The target is ADP-ribose pyrophosphatase from Methanomicrobia.

Target sequence: MNINGENSIQSAYGRRRGTAIINTEKGIIVVAERNSKFLLPGGGTRPHEMQIESAIREVKEELGVYPVEVKFLFRYMAAKVFFMKVVGTPIPHNEISRIGYYNPSCNLEVSNNTKKILDIYYGSYMAP

Starting minibinder sequence: MKKVRLKIERVKTENGEVWELEATVEEGEKKVEVEAHLVNLSGDGEFALSITPPKSEPKSFKVKKKKVKKLLKKLKKLIKKLEK

Structure prediction before any mutation:
Amino acid sequence: MNINGENSIQSAYGRRRGTAIINTEKGIIVVAERNSKFLLPGGGTRPHEMQIESAIREVKEELGVYPVEVKFLFRYMAAKVFFMKVVGTPIPHNEISRIGYYNPSCNLEVSNNTKKILDIYYGSYMAP
Amino acid sequence: MKKVRLKIERVKTENGEVWELEATVEEGEKKVEVEAHLVNLSGDGEFALSITPPKSEPKSFKVKKKKVKKLLKKLKKLIKKLEK
């Protein structure tokens, strides 16, 4: 819970997080560090940064792409999940060594929390 | 009896200008939260307003920068009327 109960890093995953769903023709972009399970792009907020801003920043930093449309979808634990459209070709940057494209039939290993976020997205926001 | 709350936060950085609005409407045991964002990533004269109802796709609208403060005033008045 909260000792100081604010913007702190005490939240789930250690800090408040902005997380991006970037849906392309190949699938939803997921990223991984070397030898790690795939995650959705994103990261914790900096001081005085909103989660929408951390999501935008992390997408630029991790993938080298530029968000042109950003919309809030839902909260998951301490994370806010944003739908994004981007311009540019995704290329792994910084600590990211692999990019994957997720769909419900793929065999990519995603983290538990990423899987739950994606299940919510497909269950609530992807009409059949 | 309805209880309505509106929280507004604004941040401007080199990555863009963002307003975050969160409206909560409570009536009895029912609680509805609506989150909206005004986003200007390009620095031009327009914001994209995105309104996200619970479990629904966000709706987007273009809003001219000069109209943002007026829009926020109208929203505050509407929220107060809903409380009645």

Every structure and outcome described here is a computed prediction, not a measurement.

## Step 1: Position 18

What does the substitution V18I do to the starting binder?

Result: It is predicted to improve binding and is carried forward. On the binder's second strand, Ile18 rests against target Met50 and Ile52, as valine did. Its extra carbon probably fills this hydrophobic patch better, although binder Asn15 loses a hydrogen bond to target Lys60.

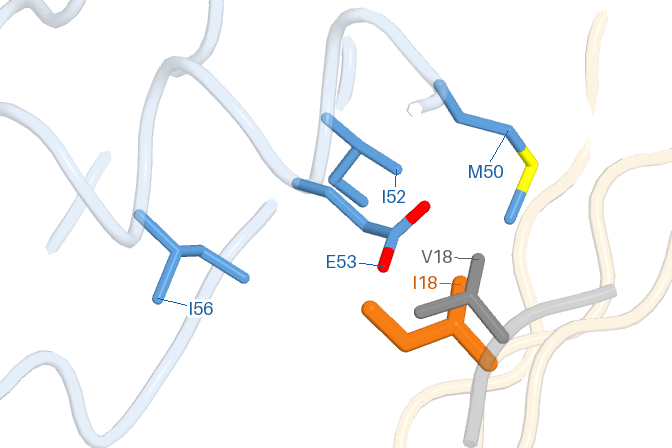
V18I, with the old side chain in gray, the new one in orange, and target Met50, Ile52, Glu53 and Ile56 in blue. Dashes in these pictures mark polar contacts in a single prediction; the text counts only contacts that most of the models share.

## Step 2: Positions 35, 57 and 60

How does adding E35D + E57M + S60A affect the design?

Result: The variant scores below the best design so far. Binder Asp35 keeps the salt bridges to target Arg75 and Lys80, and loop residue Met57 reaches more of the target, adding Leu73, Phe83 and Tyr121. However, binder Ala60 cannot make serine's hydrogen bond to target Lys71, and binder Glu22 loses its bridge to Arg75. These polar losses may outweigh the new packing.

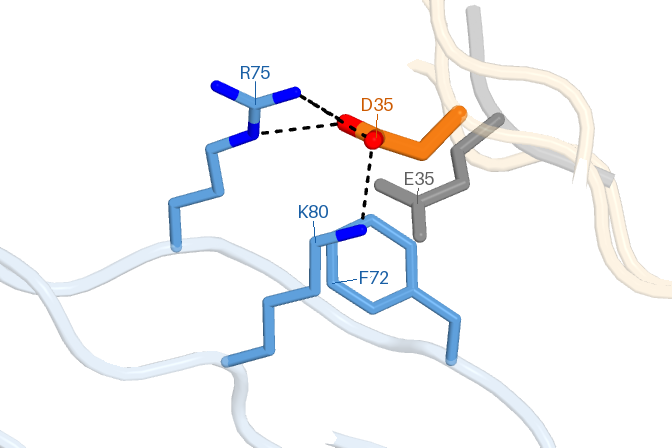
E35D beside target Phe72, Arg75 and Lys80.

## Step 3: Positions 11, 33, 55 and 60

What follows from V11A + E33D + K55G + S60A?

Result: The set is predicted to destabilize the complex. Binder Ala11 still touches target Glu53 but no longer Met50, and the hydrogen bond to target Lys71 disappears again. Binder Asp33 stays paired with target Arg75, while position 55 has no lasting contact before or after. No single substitution can be blamed.

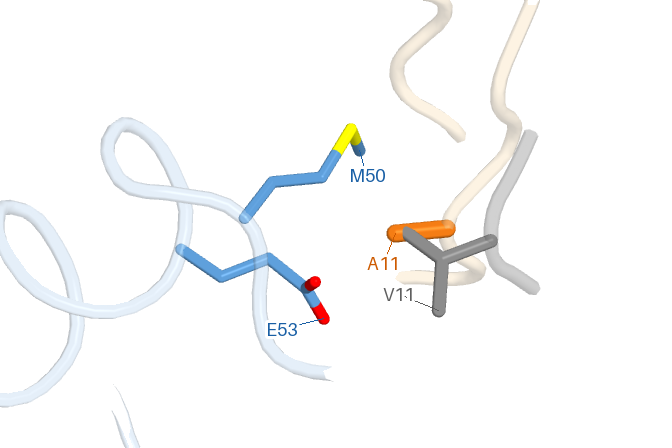
V11A near target Met50 and Glu53.

## Step 4: Position 52

How does T52G, on the binder's fourth strand, fare?

Result: It is predicted to impair binding. Binder Thr52 lies against target Phe72 and Leu73 and hydrogen-bonds to the Phe72 backbone, whereas glycine only grazes them. Binder Ser50 picks up a bond to that backbone, apparently too little to replace threonine's hydroxyl and methyl groups.

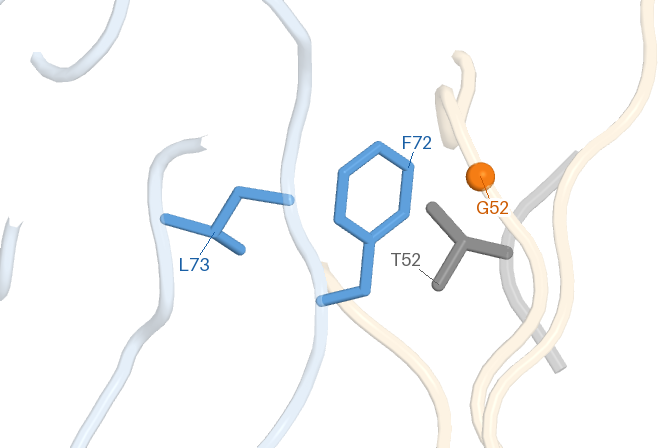
T52G next to target Phe72 and Leu73.

## Step 5: Position 55

What happens with K55G alone?

Result: It scores far below the best design so far. Neither lysine nor glycine in this binder loop holds a steady contact with the target, and the interface even gains hydrogen bonds elsewhere. Glycine may loosen the loop, but the contacts do not explain the drop.

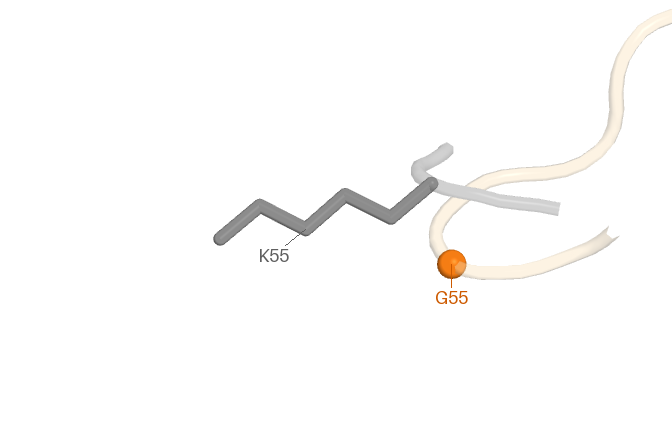
K55G, with the old binder overlaid on the new pose and no target residue near enough to draw.

## Step 6: Positions 11, 13, 41 and 52

What is the effect of V11H + T13H + L41F + T52V?

Result: These substitutions are predicted to destabilize the complex greatly. Both histidines hydrogen-bond to target Glu53, and binder Phe41 spreads over target Ile56, Val68, Glu69 and Val70. Yet binder Val52 lacks the hydroxyl that bonded to the target's Phe72 backbone, and binder Ile18 loses contact with target Met50. The added contacts may come at the expense of more useful ones.

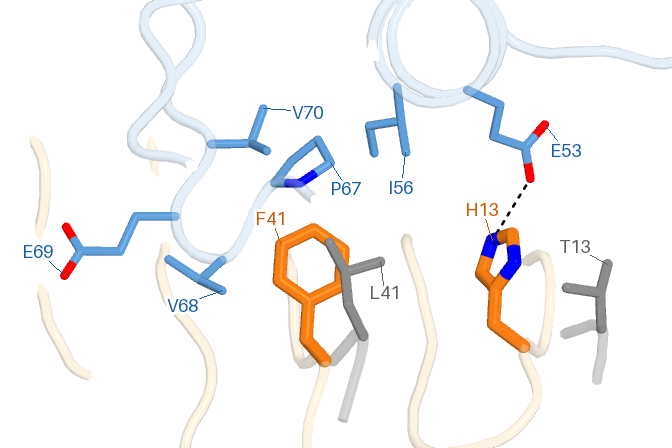
L41F and T13H with target Glu53, Ile56 and Pro67 through Val70.

## Step 7: Positions 22, 33, 35 and 37

How does the design respond to E22K + E33D + E35L + H37A?

Result: Binding is predicted to be severely impaired, and the binder cannot be placed reliably. Previously, its three glutamates paired with target Arg75, Glu35 also paired with target Lys80, and His37 touched target Ile52 and Phe72. Reversing one charge, removing another and deleting the ring plausibly spoils the match to this basic and hydrophobic surface.

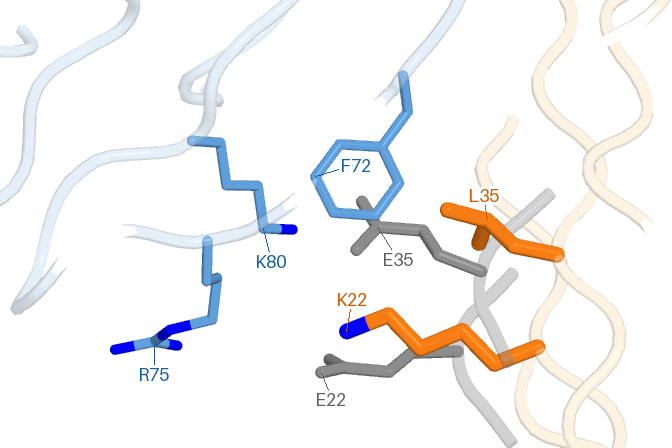
E35L and E22K with target Phe72, Arg75 and Lys80.

## Step 8: Positions 33, 35 and 52

Where does E33D + E35D + T52A place the design?

Result: It scores below the best design so far. Both shortened acids keep their salt bridges, though binder Glu22 loses its own to target Arg75. Binder Ala52 still touches target Phe72 but gives up the backbone hydrogen bond and the contact with Leu73. Binder Lys7 also approaches target Arg16, so repulsion may contribute.

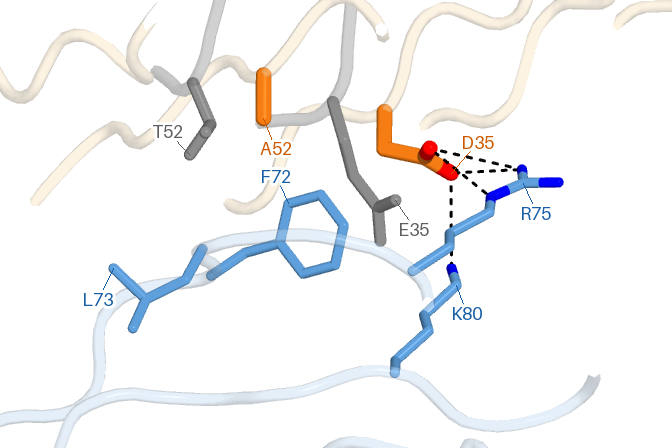
E35D and T52A among target Phe72, Leu73, Arg75 and Lys80.

## Step 9: Positions 11, 35, 37 and 55

What does V11A + E35D + H37Y + K55G bring?

Result: The combination is predicted to stabilize the complex, and all four substitutions join V18I. On the binder's third strand, Tyr37 keeps histidine's contacts with target Ile52 and Phe72, adds Phe82 and hydrogen-bonds to Lys80. Binder Asp35 retains both salt bridges, while Ser50 and Thr52 gain bonds to the target backbone at Phe72 and Leu73, respectively. Binder Ala11 loses target Met50, and Gly55 stays off the interface.

Tyrosine suits a hydrophobic patch bordered by lysine, and the other three substitutions have each appeared in lower-scoring variants. H37Y is therefore a plausible contributor, but it is not tested alone.

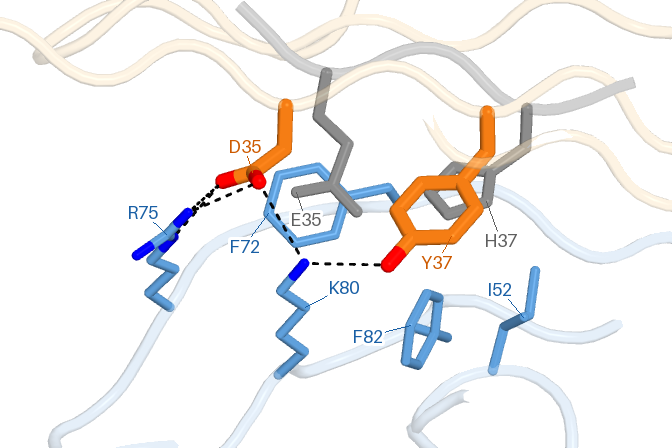
H37Y and E35D with target Ile52, Phe72, Arg75, Lys80 and Phe82.

## Step 10: Position 52

What does T52G do in this new background?

Result: Once more it is predicted to impair binding. Glycine forfeits threonine's hydrogen bonds to the backbone of target Phe72 and Leu73 and hardly reaches either residue. The same outcome in two backgrounds suggests that this side chain helps anchor the binder to the target strand.

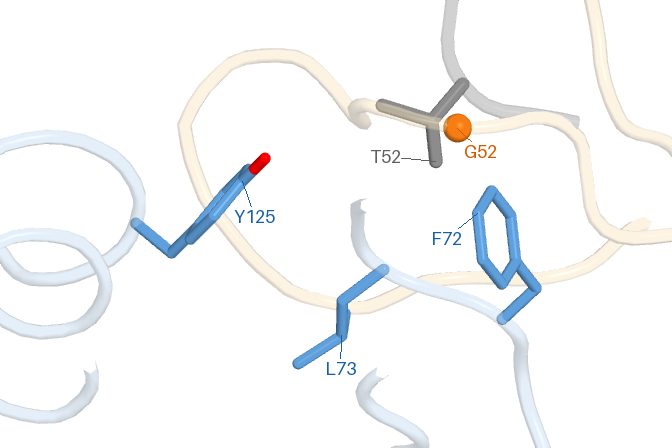
T52G with target Phe72, Leu73 and Tyr125.

## Step 11: Position 18

How does I18S compare with the best design so far?

Result: It scores far below, and no dependable arrangement of the complex emerges. Binder Ile18 had covered target Met50 and Ile52. A small, polar serine is presumably a poor partner for them, which fits the order at this position: isoleucine, then valine, then serine.

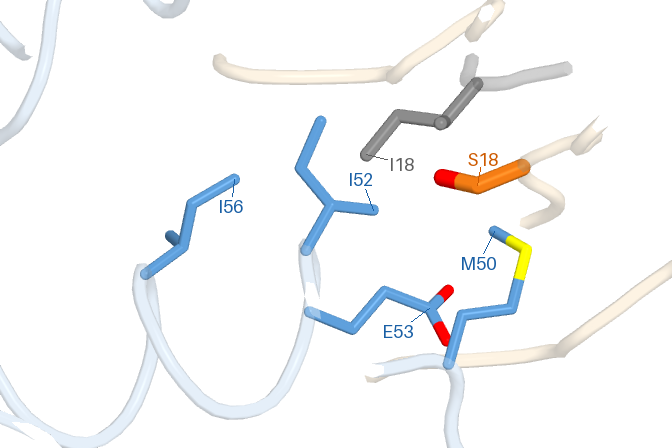
I18S near target Met50, Ile52, Glu53 and Ile56.

## Step 12: Positions 18, 22, 37 and 52

What comes of I18V + E22Q + Y37F + T52R?

Result: Together they are predicted to destabilize the complex. Target Lys80 loses both a salt bridge from binder Glu22 and a hydrogen bond from binder Tyr37, although phenylalanine preserves the ring contacts. Binder Val18 no longer reaches target Met50. Binder Arg52 gains target Phe74 and a hydrogen bond to Tyr125, but drops the bond to the Phe72 backbone. Any of these losses could matter.

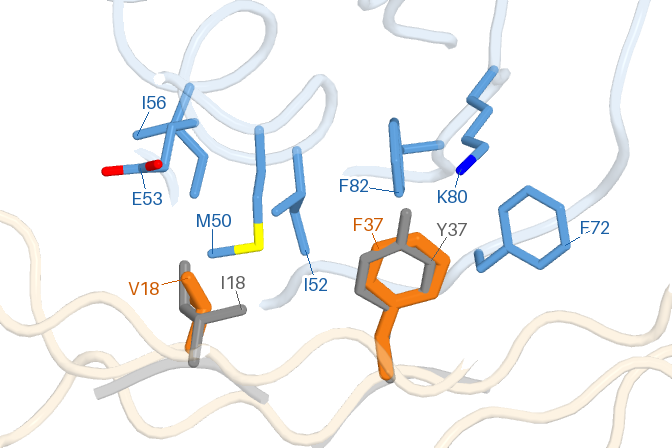
Y37F and I18V with target Met50, Ile52, Phe72, Lys80 and Phe82.

## Step 13: Positions 10, 20, 22 and 37

How does R10D + E20Q + E22K + Y37I turn out?

Result: It is predicted to impair binding greatly, leaving the new contacts uncertain. The substitutions remove three binder partners of target Lys80, namely Glu20, Glu22 and Tyr37, and put a positive charge in place of one. That seems a likelier cause than replacing binder Arg10, which only brushed target Met50.

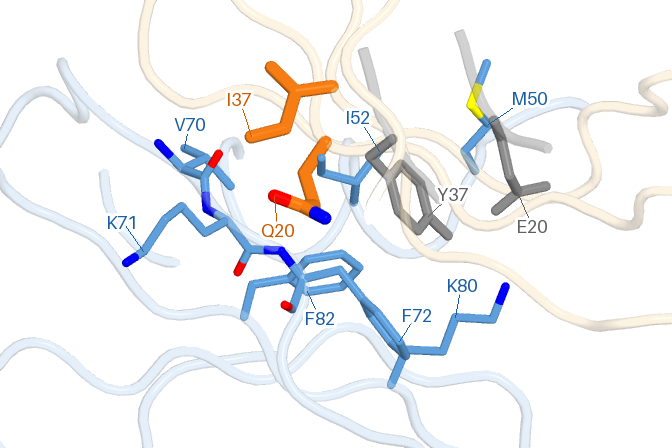
Y37I and E20Q, overlaid on the earlier pose, with target Met50, Ile52, Phe72, Lys80 and Phe82.

## Step 14: Positions 9, 48 and 56

What changes with E9Q + A48T + S56M?

Result: The variant scores above the best design so far, and all three substitutions are kept. On the binder's fourth strand, Thr48 meets target Lys71, where alanine had no lasting contact. Binder Gln9 lies against target Met50 as glutamate did, but without a charge, and binder Met56 loses serine's faint contact with target Tyr125. The added packing or the neutral neighbor for Met50 may help, though their effects are not separated.

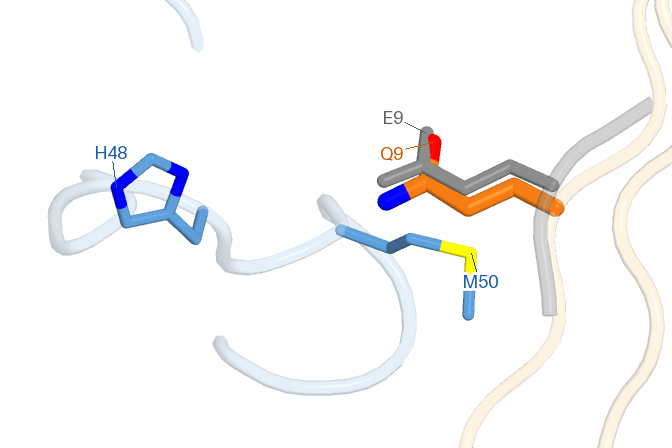
E9Q beside target His48 and Met50.

## Step 15: Positions 35, 37, 52 and 58

What is the outcome of D35E + Y37H + T52R + P58T?

Result: The complex is predicted to be destabilized. Binder positions 35 and 37 both lose their polar links to target Lys80. Binder Arg52 brings a positive charge near target Arg75, which loses its salt bridge to binder Glu33. Binder Thr58 takes over the hydrogen bond to the target's Leu73 backbone, but the poorer charge pairing probably dominates.

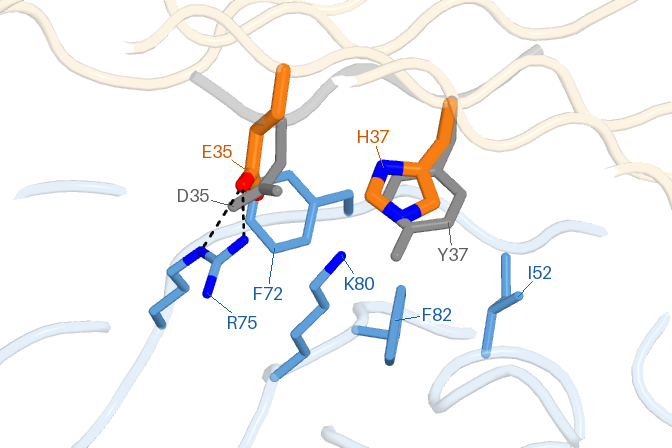
Y37H and D35E with target Ile52, Phe72, Arg75, Lys80 and Phe82.

## Step 16: Position 33

What does E33D do by itself?

Result: It scores about level with the best design so far and is not adopted. On the binder's third strand, either acid lies against target Arg75 and forms a salt bridge with it, so this difference in length appears unimportant.

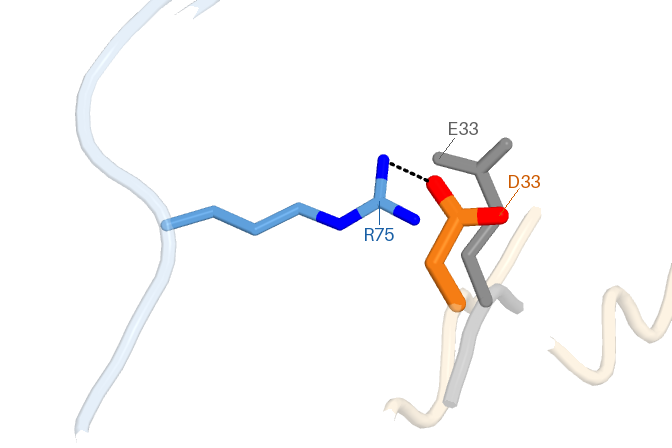
E33D facing target Arg75.

## Step 17: Positions 9, 35, 37 and 41

How does Q9M + D35P + Y37I + L41V perform?

Result: It scores far below the best design so far, with no trustworthy placement of the binder. Proline removes the acid that paired with target Arg75 and Lys80 and may distort the binder's third strand. Isoleucine lacks the ring and hydroxyl of binder Tyr37. Any effect of binder positions 9 and 41, previously against target Met50 and Val68, cannot be separated out.

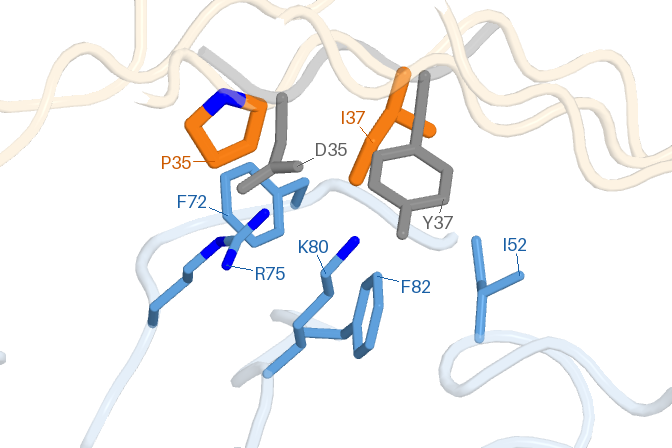
Y37I and D35P, overlaid on the earlier pose, with target Ile52, Phe72, Arg75, Lys80 and Phe82.

## What the predictions favor

The best design overall comes from step 14 and scores far above the start. It carries E9Q + V11A + V18I + E35D + H37Y + A48T + K55G + S56M, and its interface is predicted with confidence.

Final sequence: MKKVRLKIQRAKTENGEIWELEATVEEGEKKVEVDAYLVNLSGDGEFTLSITPPGMEPKSFKVKKKKVKKLLKKLKKLIKKLEK

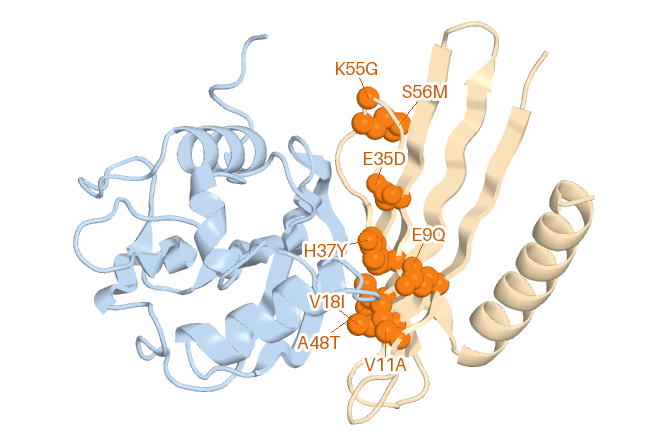
The final complex, with the target in pale blue, the binder in pale orange and the side chains that differ from the start as orange spheres.

The predictions favor a binder whose strands combine hydrophobic packing, backbone hydrogen bonds and negative charge. Single substitutions give the clearest support to isoleucine at binder position 18, against target Ile52, and threonine at binder position 52, along the target backbone at Phe72 and Leu73.

Combined substitutions suggest tyrosine at binder position 37, where it meets target Ile52, Phe72 and Phe82 and bonds to Lys80. They also point to acids at binder positions 20, 22, 33 and 35, facing target Arg75 and Lys80, with either acid serving at 33. Small hydroxyl-bearing residues at binder positions 48, 50 and 60 complete the surface around target Lys71.

The predictions disfavor serine at binder position 18 and glycine at 52. With less certainty, they also argue against positive charges near target Arg75 or Lys80, losing the ring at binder position 37, and replacing the acid at 35 with leucine or proline. K55G deserves caution: the final design carries it, but alone it is predicted to impair binding greatly.